# Designing a minibinder against a DUF5619 protein

The target is a DUF5619 domain-containing protein from Desulfosarcina.

Target sequence: MAKAPLKYQLINPLKIKSEQSDLDFTAARSMAEEKVKSLCPDPKLVSWYDATTGESHPKAECAGSGKPGWLNYAESCRCDTTVDINDEQYVFIYLTQP

Starting binder: GSSSSSELSREEQALFYEFMKLLQKAYALIAKLVEKTGNEELADKFMDEINKNQEKAITSRGAEGIKKAIEDLEKIMEEIRKALA

Backbone model:
């Protein structure tokens, strides 16, 4: 089966658009945290991807499937919410259910 | 006084959980639409509608708001299924 593009694979994405032209990781993470706290008081950040640097957490490679390791890990952890900033410029994946 | 953003009643929690399960199905339908038809323009339109509905469910107070979001999501899903047919 051919996989859909990444934007269709995200886990229940909440999209945010920021007008800040120099949005860095720290600011993006704060923005995501504020958004997800509308769902629960103590969201657990499980994985993330920063397209501006190519960095991600975890950096583990997927097992040859082409799915990014940070997404595969979040799925294995049963994450339920993604904050997607500026069309996948920053992606933060959370577990909001205890 | 104001309450924390995550203090939901038992009923609200159950409804929100059901909404999240429906969301996963809705995004799966959109992925299928793209894979079957290649029509990303239509898929993105449905994505936008679902994202707005998700925001509404998150900001809802009380079970009625979450139920409305579920009903609206079901309508969006019906339209996706028609596009897949």
């Amino acid at each position: 089966m051919a996989k859909a593009p990444l934007k269709y694979q995200l886990i229940n994405p909440l999209k945010i658009k920021s007008e800040q032209s120099d949005l860095d990781f720290t600011a993006a993470r704060s923005m995501a945290e504020e958004k997800v706290k509308s769902l629960c008081p103590d969201p657990k950040l499980v994985s993330w991807y920063d397209a501006t640097t190519g960095e991600s957490h975890p950096k583990a490679e997927c097992a040859g499937s082409g799915k990014p390791g940070w997404l595969n890990y979040a799925e294995s952890c049963r994450c339920d919410t993604t904050v997607d900033i500026n069309d996948e410029q920053y992606v933060f994946i959370y577990l909001t259910q205890p | 006084g104001s309450s924390s953003s995550s203090e939901l009643s038992r009923e609200e929690q159950a409804l929100f959980y059901e909404f999240m399960k429906l969301l996963q199905k809705a995004y799966a339908l959109i992925a299928k639409l793209v894979e079957k038809t290649g029509n990303e323009e239509l898929a993105d339109k449905f994505m936008d509608e679902i994202n707005k509905n998700q925001e509404k469910a998150i900001t809802s107070r009380g079970a009625e708001g979450i139920k409305k979001a579920i009903e609206d999501l079901e309508k969006i899903m019906e339209e996706i299924r028609k596009a897949l047919a």

Every structure and effect described here comes from a computer prediction of the interface, not from measurement.

## Binder contacts with the target's N12, K35 and L39

What happens when the starting binder receives S5E/L23I?

Result: The predicted effect is negative, so the starting design remains the current lead. Binder loop position 5 has no steady target contact either way, and I23 in helix 1 rests against the target's N12 just as leucine does. These contacts leave the decline unexplained.

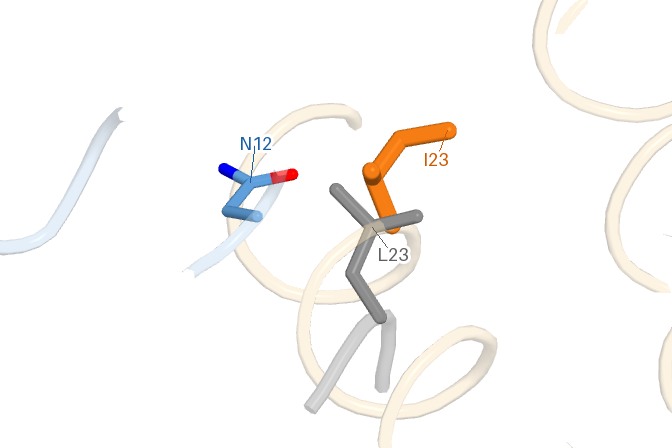
L23I beside target N12, with the old side chain gray, the new one orange and target residues blue. These views use one predicted model apiece and draw its polar contacts as dashes; the discussion ignores those that don't recur across predictions.

How does a candidate with two new aspartates, L23D/E55D, fare?

Result: It has a negative predicted effect and is dropped. D23 still lies against target N12, but brings a charge to a formerly nonpolar contact. In binder helix 2, D55 loses the salt bridge that E55 makes with target K35, probably because aspartate is one carbon shorter.

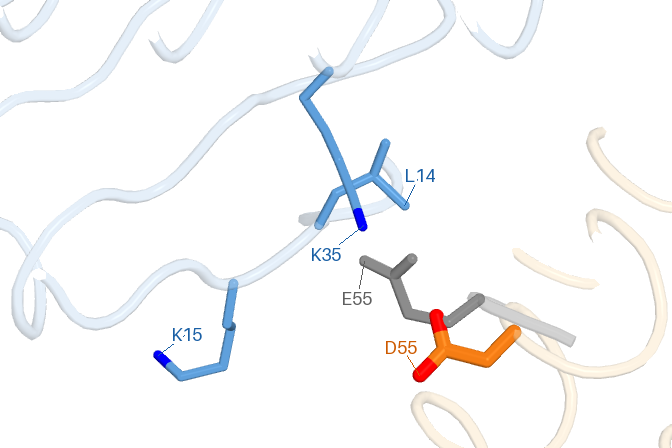
E55D with target L14, K15 and K35.

What about F16R/L23M, both in binder helix 1?

Result: The predicted effect is strongly negative. R16 keeps phenylalanine's contact with target L39 and adds a hydrogen bond to the backbone of target S38, while M23 only grazes target N12. The binder's M20 also leaves target D80. The new hydrogen bond seems a poor trade for the nonpolar packing.

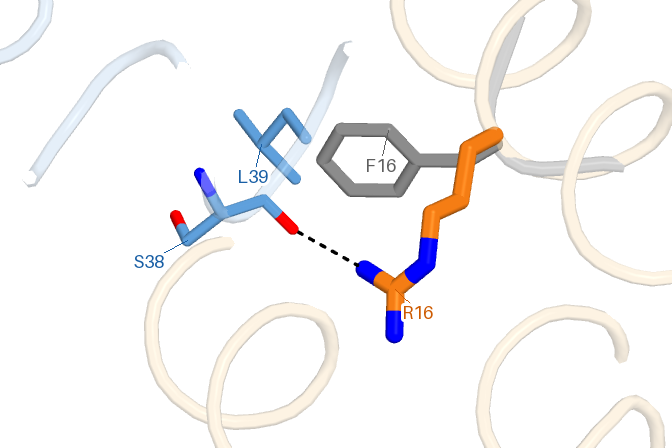
F16R near target S38 and L39, with the old binder overlaid on the new pose.

What does F16W/M20H/V34M do to the same helix?

Result: Here too the predicted effect is strongly negative. W16 still meets target L39, and M34 still meets target Y8. H20 gives up methionine's packing on target D80 and shows a backbone hydrogen bond to target N12. The binder's E35 comes away from target A4. No single mutation can be blamed.

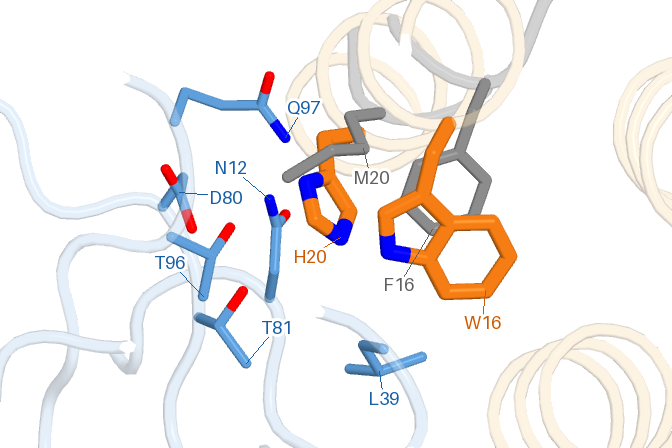
M20H and F16W with target N12, L39, D80, T81, T96 and Q97.

## The target's N-terminal loop and nearby strand

What follows from E35R/Q54G?

Result: The predicted effect is strongly negative, and the binder has no reliable placement on the target. In the current lead, E35 hydrogen-bonds to the backbone of target A4, while Q54 hydrogen-bonds to the backbone of target N12 and lies against target L14. Glycine can offer neither side-chain contact and tends to destabilize helices, though the charge reversal at 35 may also matter.

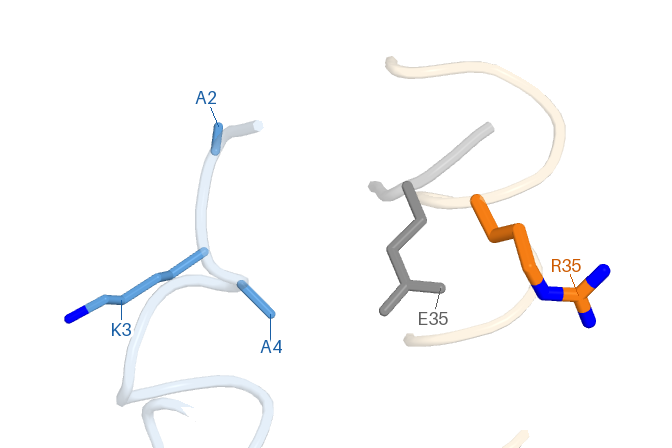
E35R with target A2, K3 and A4.

How does the interface respond to two new amides, Y27N/E35Q?

Result: Their predicted effect is negative. The ring of Y27, in binder helix 1, covers target N12 and P13, whereas N27 offers only a hydrogen bond to N12. Q35 loses its hold on target A4. Aromatic rings stack well on proline, so the missing ring plausibly contributes.

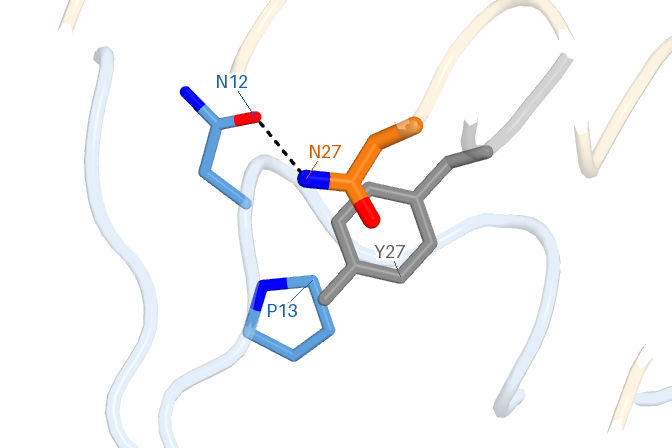
Y27N with target N12 and P13.

What comes of Q24R/V34F in binder helix 1?

Result: The predicted effect is positive, and this candidate becomes the current lead. Q24 hardly reaches target N12, but R24 lies along target I11, makes a backbone hydrogen bond with N12 and forms a salt bridge with target E75. F34 extends valine's contact with target Y8 to A4 and P5. The binder's E40 also pairs with target K7. Both larger side chains appear to cover unused surface, so either could account for the gain.

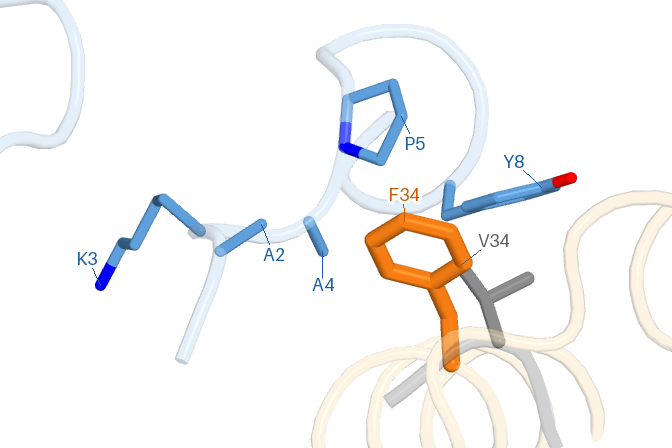
V34F with target A2, K3, A4, P5 and Y8.

With R24 and F34 in place, what does Q54K/E55S do in helix 2?

Result: A strongly negative predicted effect follows, with no dependable binding pose. The current lead's Q54 hydrogen-bonds to the backbone of target N12 and P13, and its E55 pairs with target K35. Lysine cannot both donate and accept hydrogen bonds as an amide does, and serine has no charge, so two polar anchors are probably lost together.

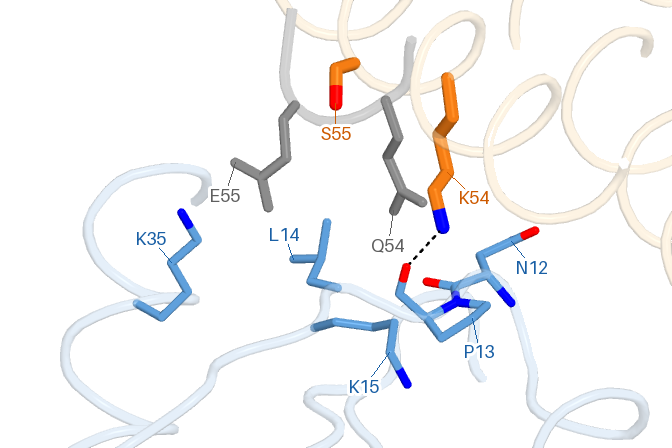
Q54K and E55S with target N12, P13, L14, K15 and K35.

What happens with Y27P/E40A/I58F, spread over two binder helices?

Result: The predicted effect is strongly negative. P27 only brushes the target where tyrosine covers N12 and P13, and a mid-helix proline may distort the binder. A40 loses the salt bridge to target K7. F58 keeps isoleucine's contact with target L39 but loses target L14.

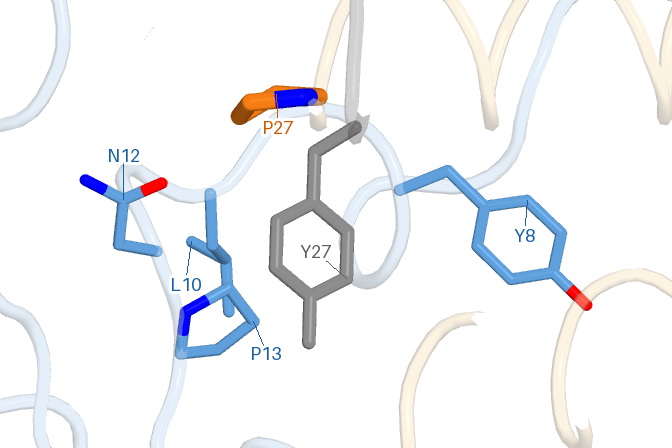
Y27P with target Y8, L10, N12 and P13.

## Around the target's Y8

How does the added bulk of I30Y/A31L/F34W play out in binder helix 1?

Result: For this candidate the predicted effect is strongly negative. Y30 stays on target Y8, and L31, like alanine, scarcely meets target A4 and Y8. W34 keeps phenylalanine's partners and adds target A2 and K3. Crowding may be responsible, but the contacts alone do not explain the decline.

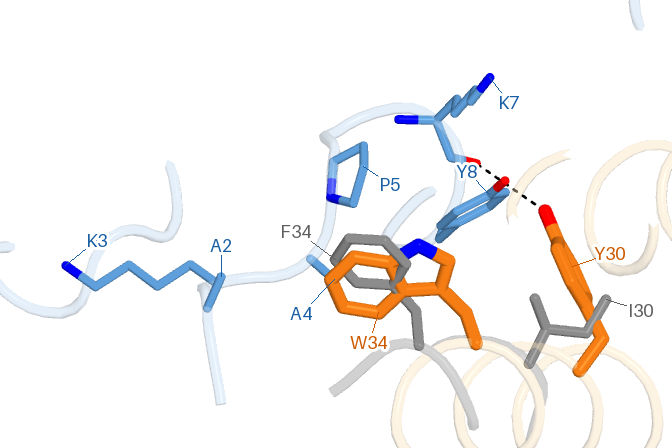
F34W and I30Y with target A2, K3, A4, P5, K7 and Y8.

What if this region turns polar, with A31S/F34Q/M47N?

Result: The predicted effect is negative. S31 remains marginal, and Q34 keeps target P5 and Y8 but loses A4. In binder helix 2, N47 gives up methionine's packing on target Y8, and E40 loses its salt bridge to target K7. The target's tyrosine seems to prefer nonpolar neighbors.

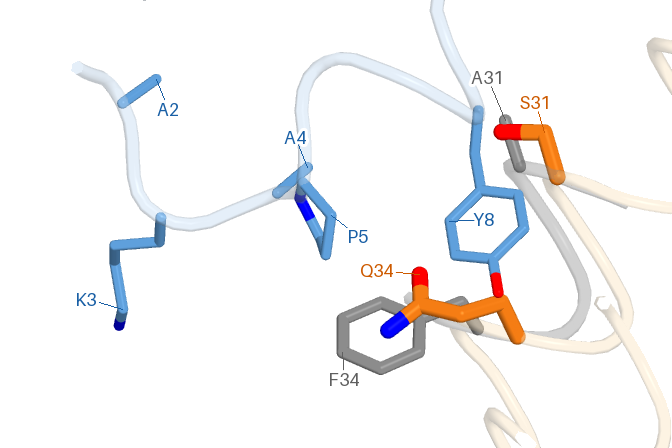
F34Q and A31S with target A2, K3, A4, P5 and Y8.

And what does S5P/M47Y bring?

Result: Its predicted effect is positive, making it the current lead. The binder's new loop proline just skims target S38, where serine has no steady contact. M47 packs only against target Y8, while Y47 spans target K7, Y8, P13 and K15. A broad ring suits proline and the carbon stems of lysines, so Y47 is the likelier cause, although it is not tested alone.

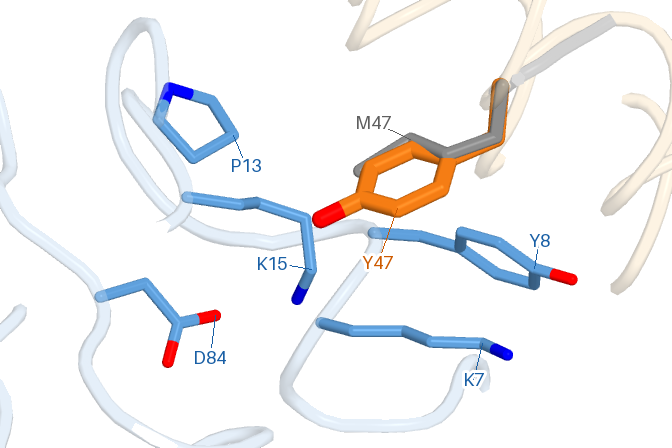
M47Y with target K7, Y8, P13, K15 and D84.

## Along the binder's helices

What do three conservative mutations in helix 1, M20L/K21R/I30V, amount to?

Result: The predicted effect is positive, and all three are carried forward. L20 retains methionine's contacts with target N12 and D80 but loses Q97. Position 21 stays clear of the target, and V30 still sits on target Y8. The binder's unchanged Y17 gains packing and hydrogen bonds with target T96, suggesting that the helix settles differently.

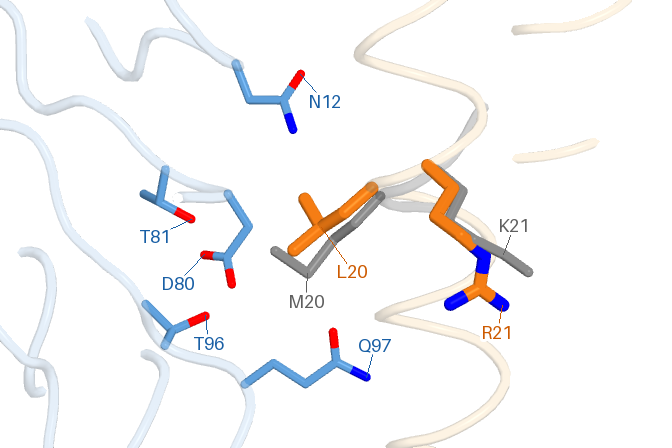
M20L and K21R with target N12, D80, T81, T96 and Q97.

How does Q13K/E18A/E40Q, a shift in the binder's charge, compare?

Result: The predicted effect is neutral, and the current lead stays. Binder positions 13 and 18 have no steady target contact before or after. Q40 loses the salt bridge to target K7, which may be tolerable because the binder's D44 also pairs with that lysine in the current lead.

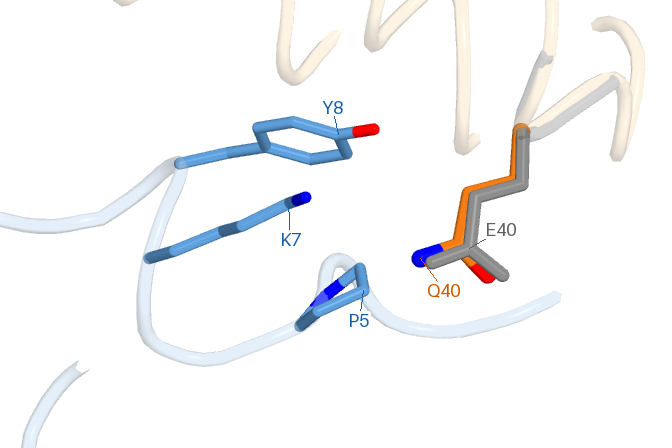
E40Q with target P5, K7 and Y8.

What about A31L/E78A?

Result: The predicted effect is again neutral, so neither mutation is kept. L31 packs against target Y8, which alanine only grazes, but the binder's F34 and E35 lose contacts with target K3 and A4, respectively. Position 78, in binder helix 3, is off the interface. This tolerance points to Y30 or W34 as the trouble in I30Y/A31L/F34W, although the background differs.

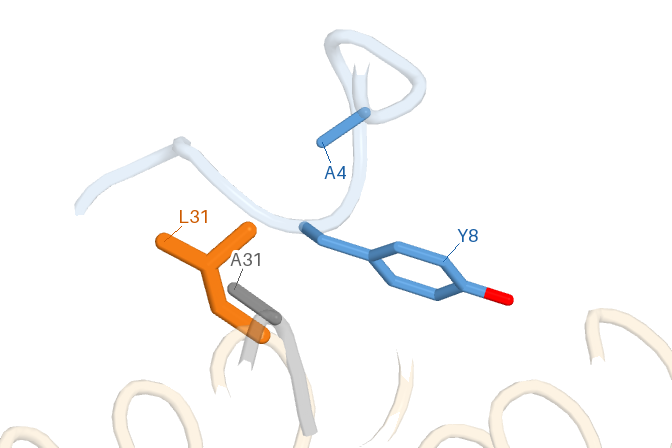
A31L with target A4 and Y8.

What happens when Q54N/I58V shortens two side chains in helix 2?

Result: With a neutral predicted effect, the current lead stands. N54 hydrogen-bonds to the backbone of target P13 instead of N12 and leaves target L14. V58 keeps isoleucine's contacts with target L14 and L39. Unlike glycine or lysine, asparagine preserves the amide at 54, which may be why it is tolerated.

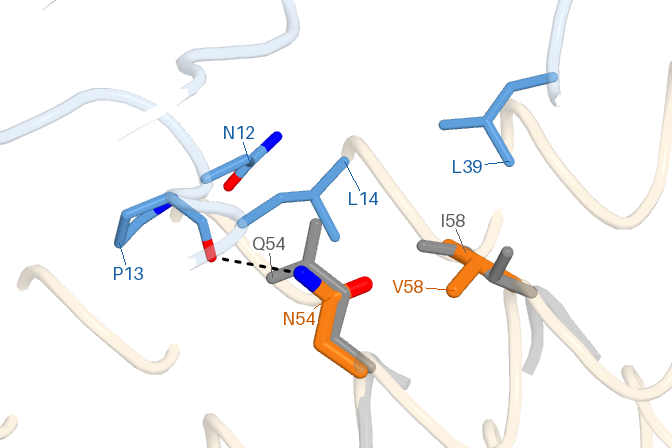
Q54N and I58V with target N12, P13, L14 and L39.

## What the target asks of a binder

The best design carries S5P/M20L/K21R/Q24R/I30V/V34F/M47Y. Its predicted effect relative to the start is strongly positive, and its interface is modelled with confidence.

Final binder: GSSSPSELSREEQALFYEFLRLLRKAYALVAKLFEKTGNEELADKFYDEINKNQEKAITSRGAEGIKKAIEDLEKIMEEIRKALA

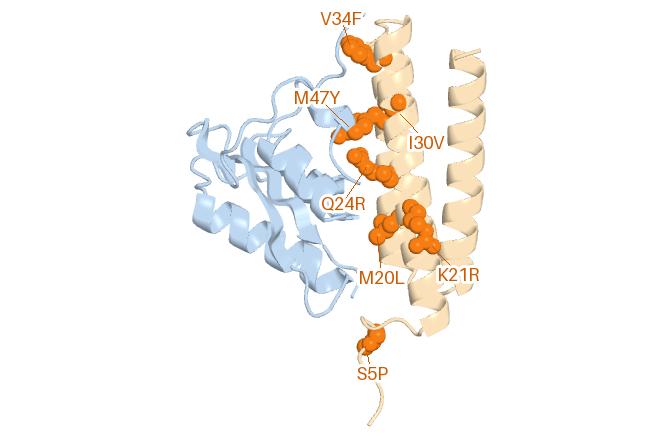
The final complex, with the target pale blue, the binder pale orange and side chains that differ from the start as orange spheres.

The predictions favor aromatic cover for the target's N-terminal stretch: binder F34 over target A2 through P5 and Y8, Y47 across target K7, Y8, P13 and K15, and Y27 on target N12 and P13. Modest nonpolar side chains suit the remaining packing, with binder V30 and A43 at target Y8, L20 at D80, L23 at N12, and isoleucine or valine at 58 against L14 and L39.

The favored polar contacts are binder R24 reaching target E75, an amide at 54 meeting the target backbone, D44 engaging target K7 and Y8, and Y17 bonding to target T96. Binder F16 and E55 seem worth retaining, while the charge at 40 appears dispensable.

The predictions discourage removing the ring at binder position 27 or the amide at 54, enlarging 30 and 34 together, and making both 34 and 47 small and polar. Because every candidate combines mutations, each single-position preference remains an inference.